# A nanobody against a Defluviimonas nuclear transport factor 2 family protein

Target sequence: MTKLISAIVLPLAFVCEASAQESTEDVLMANLRGVGALDVDQILATYDDEATLITPTKIYSGRDAIRDFYEEFVQEFSQPDITMNSDGMNISGNTALLIWSGESPRNIYEYATETYIVESGKIVRHSFAGKITPKQ

Starting nanobody: QVQLQESGGGLVQAGGSLRLSCAASGTSIRDYAGGWYRQAPGKEREFVATINPSGGTLYADSVKGRFTISRDNAKNTVYLQMNSLKPEDTAVYYCAVLYRFGTAYRYWGQGTQVTVSS

Here is the predicted structure of the unmutated complex.
């Protein structure tokens, strides 16, 4: 039996494509587009309402708390003469790893990692850590 | 090629107003952060204001309440309305547009001179 007969494929493909969810890669790319645009609303649209962001110094519980983190980030990275370099990205199932480095007038990010766990097309868990040296 | 052209600078008395424009060509600015920066003689370029695609804004403390950044995506243009100008606002004003995470790349304009006389 041909499993993709045109009449059967049309109804099944219609339903399948209408219900397709964003992949982990799609969610990460949408998040990073928001980061590059310094757009906190675009960034937060990729987070679940009850998502958590864990950093070495603070846990941000829920989308509103995560907004506070990104408002500080945008303030720092709106300064002139900043860099942000992608040093690596890997995705396995619902888990994404980003490695990056950068510099601002305030900090040197010698090595930074982000891990994202994506469920139902939204980031539900996010951890950030890195070797960050404050500038005087 | 993305190109940014600033306009609207000039000489103005303290307390006066100017409106700067930054017209972009070679790409739509809809998906970019737009920004204004300035450089006074002998000083480093400093942040003035940004506006993101969702309309969120950020201002340097020195200009809050006096300057307003805006965008018109249909005209592919970013604006800076500068009110209550002071002599310390004298600088070359540069427009910038950010494009992508990973390089922090910014397209820069040539600059427009703003001179505020006392």
């Amino acid at each position: 039996m041909t499993k993709l007969i045109s009449a059967i494929v049309l109804p099944l493909a219609f339903v399948c494509e209408a219900s397709a969810q964003e992949s982990t890669e799609d969610v990460l790319m949408a998040n990073l587009r928001g980061v590059g645009a310094l757009d906190v609303d675009q960034i937060l649209a990729t987070y679940d309402d009850e998502a958590t962001l864990i950093t070495p110094t603070k846990i941000y519980s829920g989308r509103d708390a995560i907004r506070d983190f990104y408002e500080e980030f945008v303030q720092e990275f709106s300064q002139p003469d900043i860099t942000m370099n992608s040093d690596g990205m890997n995705i396995s199932g619902n888990t994404a790893l980003l490695i990056w480095s950068g510099e601002s007038p305030r900090n040197i990010y010698e090595y930074a990692t982000e891990t994202y766990i994506v469920e139902s097309g939204k980031i539900v868990r996010h951890s950030f850590a890195g070797k960050i040296t404050p500038k005087q | 090629q993305v190109q940014l052209q600033e306009s609207g600078g000039g000489l103005v008395q303290a307390g006066g107003s100017l409106r700067l424009s930054c017209a972009a060509s070679g790409t739509s600015i809809r998906d970019y952060a737009g920004g204004w920066y300035r450089q006074a003689p002998g000083k480093e370029r400093e942040f003035v204001a940004t506006i993101n695609p969702s309309g969120g804004t950020l201002y340097a403390d020195s200009v809050k309440g006096r300057f307003t950044i805006s965008r018109d995506n249909a005209k592919n243009t970013v604006y800076l309305q500068m009110n209550s100008l002071k002599p310390e606002d004298t600088a070359v004003y540069y427009c910038a547009v950010l494009y992508r995470f990973g390089t922090a790349y910014r397209y820069w304009g040539q600059g427009t001179q703003v001179t505020v006389s006392s």

The site on the target spans G36 to Q42, where a short loop joins two helical stretches, and V74 to N85, where a helix leads through a loop into a strand. Both chains are numbered sequentially, without an antibody numbering scheme. Every structure and binding effect here is computed, not measured. Each variant is built on, and compared with, the best design so far, called the working design.

## Around the target's A37 and D39

Could you help me understand how N52L affects recognition of the target?

Predicted recognition suffers. The binder's N52, in CDR2, hydrogen-bonds to the backbone of target L38 and rests against D39. The variant has no reliable modelled pose, but leucine's side chain cannot make that bond and probably suits an acidic neighbour poorly. N52 stays.

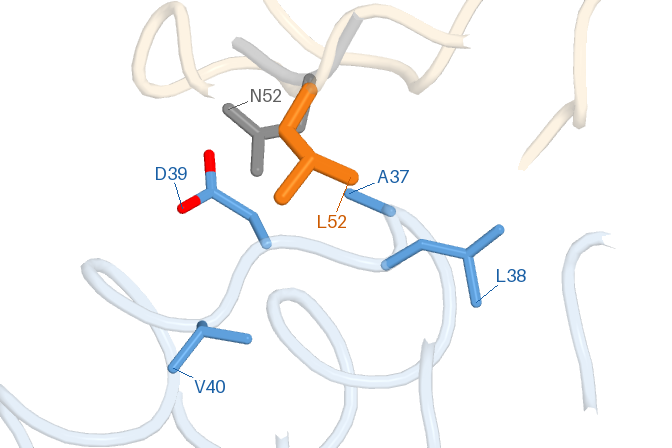
N52L overlaid on the earlier pose near target A37 to V40, with the old side chain gray, the new one orange and target residues blue. Here and below, any dashes link polar atoms that lie close in one sampled model; a bond that most other predictions lack is treated as absent in the text.

Could you say whether A33F is a favourable change?

No, it is predicted to be unfavourable. The binder's A33, in CDR1, lies against target A37. With phenylalanine the complex cannot be modelled with confidence, perhaps because a ring crowds a spot that fits a methyl group. A33 is kept.

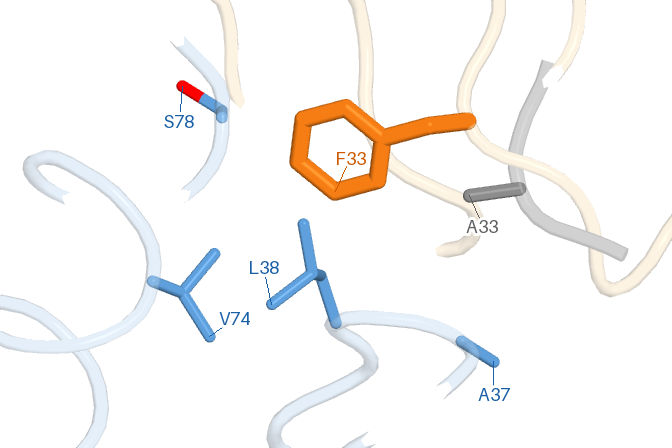
A33F with target A37, L38, V74 and S78.

## CDR3 and CDR2 at opposite sides of the site

Is weaker binding predicted for F101Y with A104D?

No, comparable binding is predicted. In the binder's CDR3, F101 nestles among target L32, V35, M84, L98 and W100, whereas the more polar tyrosine touches M29 instead. A104 contacts target T83, and aspartate keeps that contact while adding packing and hydrogen bonds at M84, all the bonds going to its backbone. A loss may offset a gain, and neither mutation is carried forward.

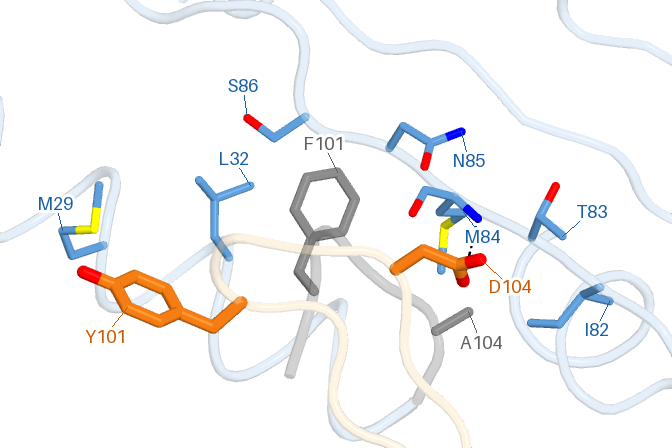
F101Y and A104D with target M29, L32 and I82 to S86.

I need a binder at least as good as the working design. Does S54Y clear that bar?

No, it is predicted to fall short. The binder's S54, in CDR2, hydrogen-bonds to target D39 through both its backbone and its hydroxyl. No dependable pose emerges for tyrosine, whose hydroxyl probably sits too far out to do the same job. S54 remains.

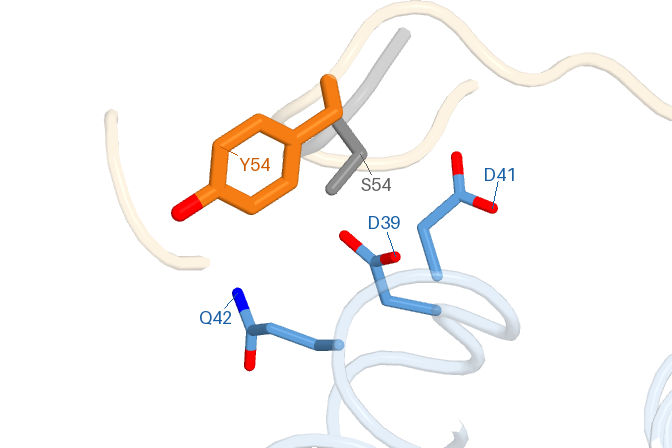
S54Y overlaid on the earlier pose near target D39, D41 and Q42.

How do S54L, L58F and A104L together change binding?

They erode predicted binding, and the variant's placement is uncertain. Leucine removes the hydroxyl that binder S54 offers target D39. The other mutations enlarge binder L58, which lies on target V74 and Q75, and binder A104, beside T83. Any of them could be responsible, and all are dropped.

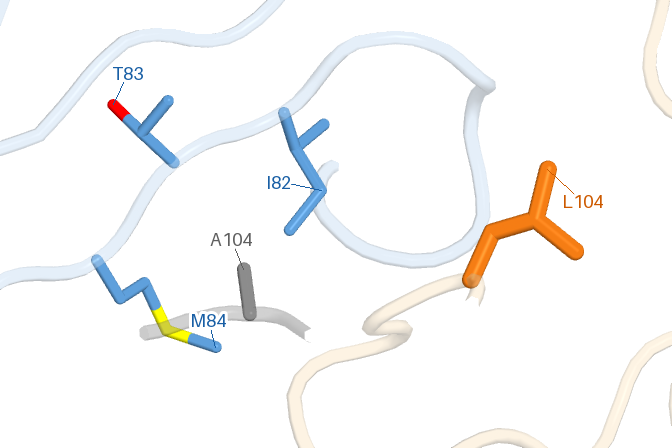
A104L overlaid on the earlier pose near target I82, T83 and M84.

## Near the target's G36 and A37

Should I expect R100Y to boost binding?

Yes, a large boost is predicted. The binder's R100, in CDR3, only grazes target G36, and tyrosine only grazes G36 and R33. Neighbouring F101 even loses its contacts with target L98 and W100, so the contacts do not explain the gain. Removing a positive charge near target R33 might help, but that is conjecture. R100Y enters the working design.

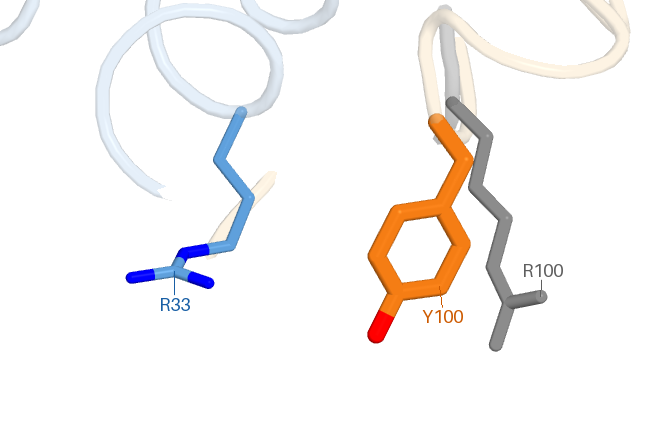
R100Y with target R33.

What does Y32I do to recognition of the target?

Predicted recognition looks essentially the same. The binder's Y32, in CDR1, just brushes target A37, and isoleucine makes no consistent contact, although binder A33 now reaches target L38. The ring seems to contribute little, and the mutation is not adopted.

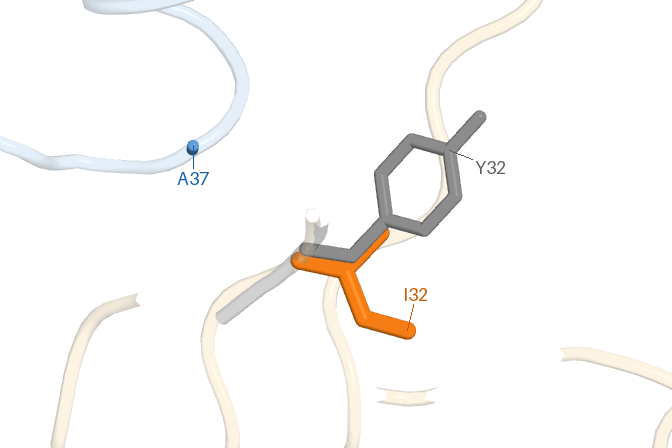
Y32I with target A37.

## Along the target's F77 to M84

Is A104I a favourable change?

It is predicted to be neutral. In the working design, binder A104 touches target M84 and shares a backbone hydrogen bond with it. Isoleucine keeps only the packing. Elsewhere in CDR3, Y99 gains contact with target G36 and A37, and Y100 bonds to the G36 backbone. Binder L98, however, leaves target L38, and R106 loses its bonds to F77 and Q79. The loop appears to trade one set of contacts for another, and A104 stays.

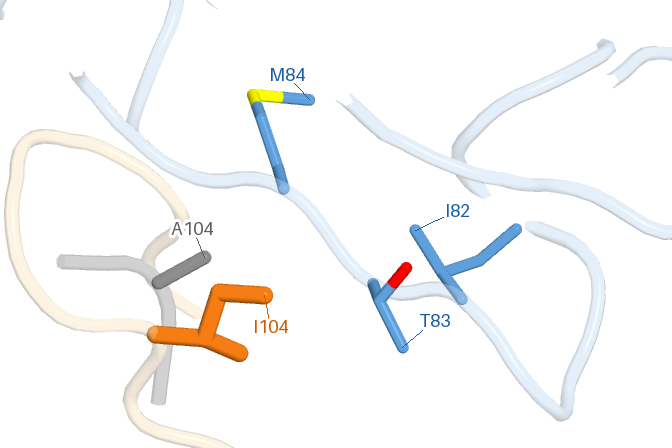
A104I with target I82, T83 and M84.

Is the R106W variant predicted to bind less well than the working design?

No, better binding is predicted. The binder's R106, in CDR3, hydrogen-bonds to the backbone of target F77 and Q79 and leans on I82. Tryptophan preserves all of this and also covers target L38, which binder A33 now touches too. An indole offers both a hydrogen-bond donor and a broad nonpolar face, plausibly a good match for backbone carbonyls beside hydrophobic side chains. R106W is carried forward.

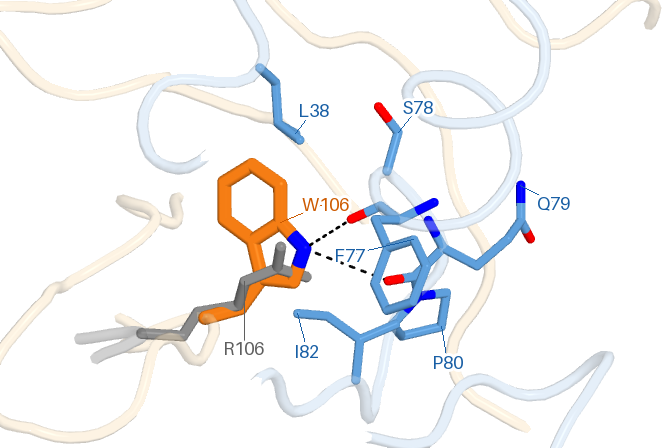
R106W with target L38, F77 to P80 and I82.

## The CDR loops around L38, D39 and M84 of the target

Does R30S with N52S at least match the working design?

Yes, and it is predicted to surpass it. Binder position 30, in CDR1, has no lasting target contact with either side chain. At 52, serine exchanges asparagine's bond to the target L38 backbone for one to D39, which it still rests against. Binder T50 gains a hydrogen bond to target S78, while A33 loses L38. A second hydroxyl on the aspartate is an appealing explanation, though neither mutation is tested alone. Both are adopted.

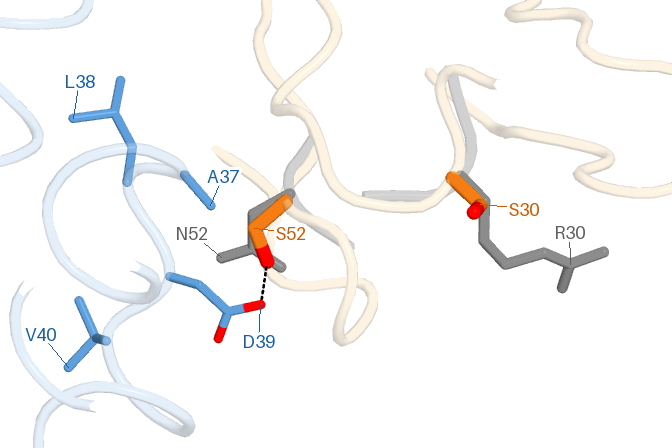
N52S and R30S, with target A37 to V40.

How do S54N, L58V and L98P change binding?

They erode predicted binding severely, leaving no trustworthy pose. Binder S54 bonds to target D39, L58 covers V74 and Q75, and L98, in CDR3, touches L38. Asparagine alters the hydrogen-bonding geometry, valine has less reach, and proline constrains the backbone. The effects cannot be separated, and none of these mutations is kept.

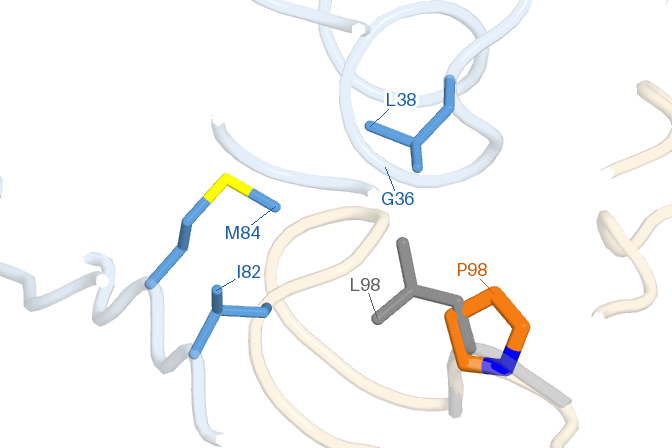
L98P overlaid on the earlier pose near target G36, L38, I82 and M84.

Should I expect a boost from Y32K, G34L and A104I?

Yes, a boost is predicted. Binder positions 32 and 34, in CDR1, make no regular target contact before or after. This time I104 retains both alanine's packing on target M84 and its backbone bond, and binder A33 regains target L38. The contacts say little about the cause. A104I alone is neutral in the earlier background, so CDR1 shape or the combination may matter. All three join the working design.

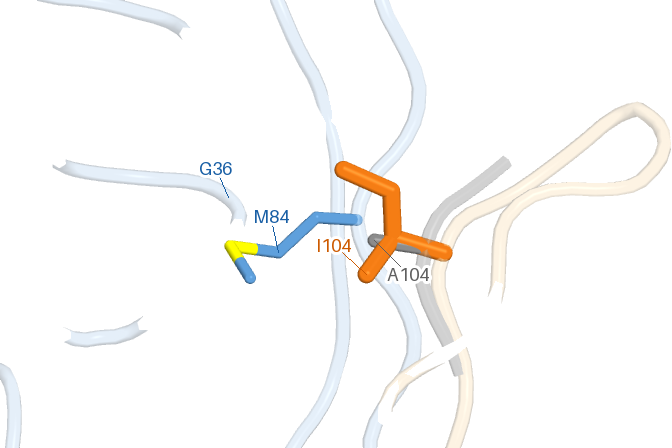
A104I with target G36 and M84.

How does P53R affect recognition of the target?

Predicted recognition suffers badly. The binder's P53, in CDR2, sits against target A37 and D39. Arginine gives up both contacts for a hydrogen bond to Q42, and binder S52 loses its bond to D39. Proline probably shapes the turn that presents the two serines, and a positive charge near the aspartate appears to be no substitute. P53 stays.

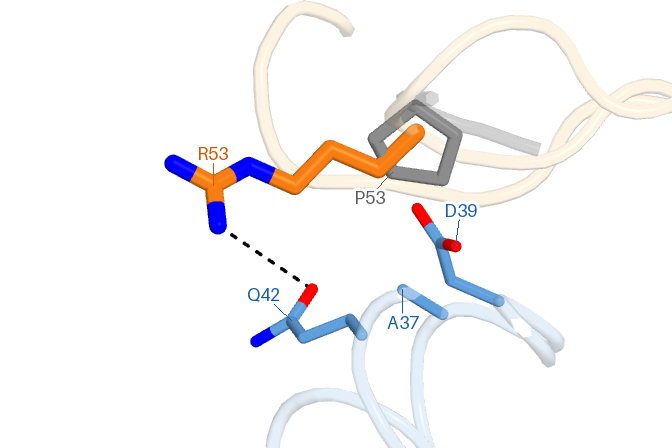
P53R with target A37, D39 and Q42.

Could you say whether S52V, S54G and L58Q are favourable together?

No, the prediction is unfavourable. Binder V52 touches target L38 and D39 without serine's hydrogen bond, and G54 keeps only the backbone bond to D39. Q58 merely skims target V74, Q75 and S78, whereas leucine packs against the first two. Binder T50 also loses its bond to S78. Stripping both hydroxyls from the aspartate may be costly, but the blame cannot be apportioned. The variant is set aside.

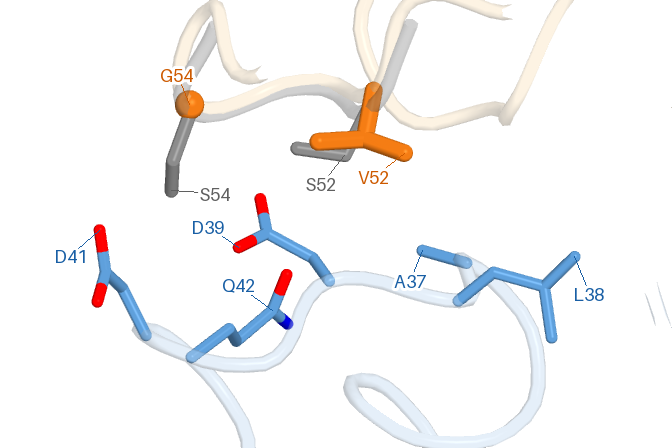
S52V and S54G with target A37, L38, D39, D41 and Q42.

Is weaker binding predicted for L98G?

Yes, weaker binding is predicted. The binder's L98 rests on target L38, and glycine loses that contact. Binder G102 gains a backbone bond with target S86, and I104 reaches V35 and G36, but these apparently do not compensate. The leucine probably supplies useful hydrophobic cover and may steady CDR3, so it remains.

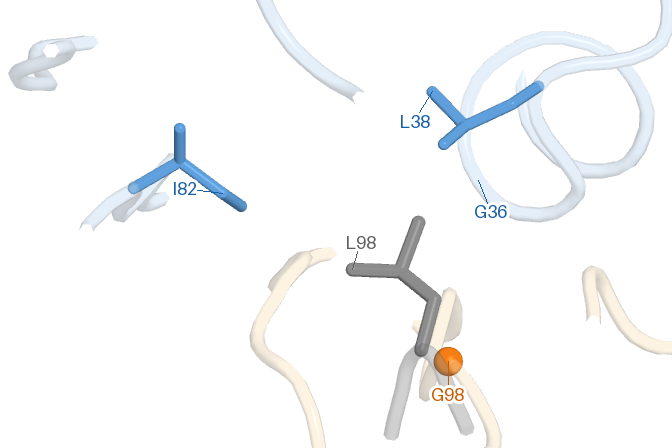
L98G with target G36, L38 and I82.

I need something at least as good as the working design. Does S52Y qualify?

No, it is predicted to fall short. The binder's tyrosine spreads over target L38, D39 and V74 and hydrogen-bonds to S78, while binder S54 and W106 pick up contacts with target D41 and S78, respectively. Yet serine's bond to D39 goes, as do binder T50's bond to S78 and binder A33's contacts with target A37 and L38. The ring seems to displace better interactions than it makes, and S52 stays.

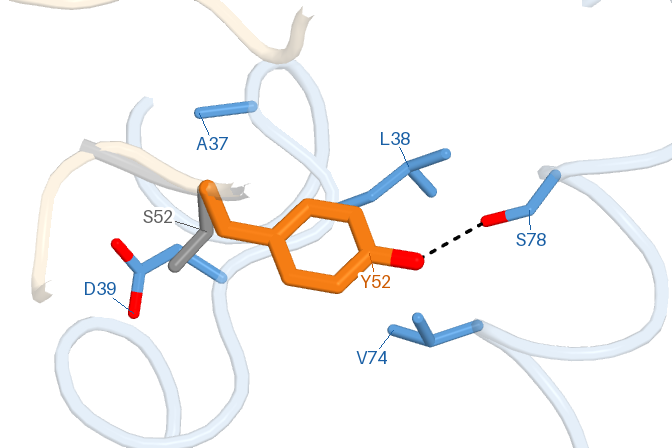
S52Y with target A37, L38, D39, V74 and S78.

## What the target wants from a binder

The best design overall carries R30S, Y32K, G34L, N52S, R100Y, A104I and R106W. It has a confidently modelled interface and is predicted to bind far better than the starting nanobody.

Final nanobody: QVQLQESGGGLVQAGGSLRLSCAASGTSISDKALGWYRQAPGKEREFVATISPSGGTLYADSVKGRFTISRDNAKNTVYLQMNSLKPEDTAVYYCAVLYYFGTIYWYWGQGTQVTVSS

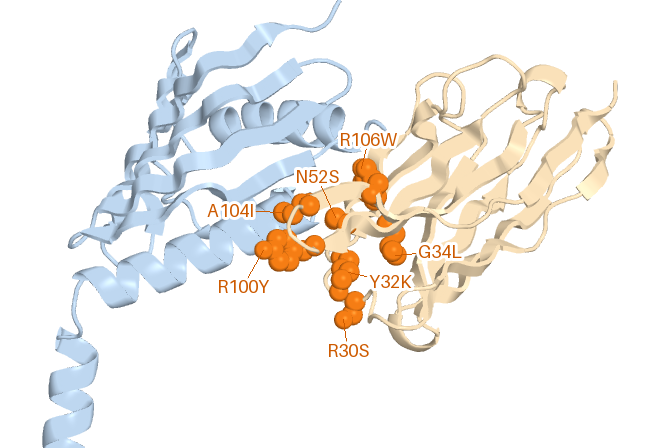
The final complex, with the target pale blue, the binder pale orange and side chains that differ from the start as orange spheres.

At target D39, the predictions favour small hydrogen-bond donors, with binder S52 and S54 flanking P53. Around target A37, L38 and I82 they favour nonpolar cover from a small A33, from L98 and from W106, which also bonds to the F77 and Q79 backbone. Tyrosine is strongly preferred over arginine at binder position 100, for reasons the contacts leave open.

The rest of the modelled interface rests on binder T103 and I104 bonding to the target strand at M84 and N85, and on L58 covering V74 and Q75. Binder Y37, F47, T50 and W108 gather around target S78 and P80, though they are never varied.

The predictions argue against bulky or purely nonpolar side chains at binder position 52, rings at 33 or 54, arginine at 53 and glycine at 98. Here, new contacts tend to help when the existing bonds to D39 and the packing on A37 and L38 are largely preserved.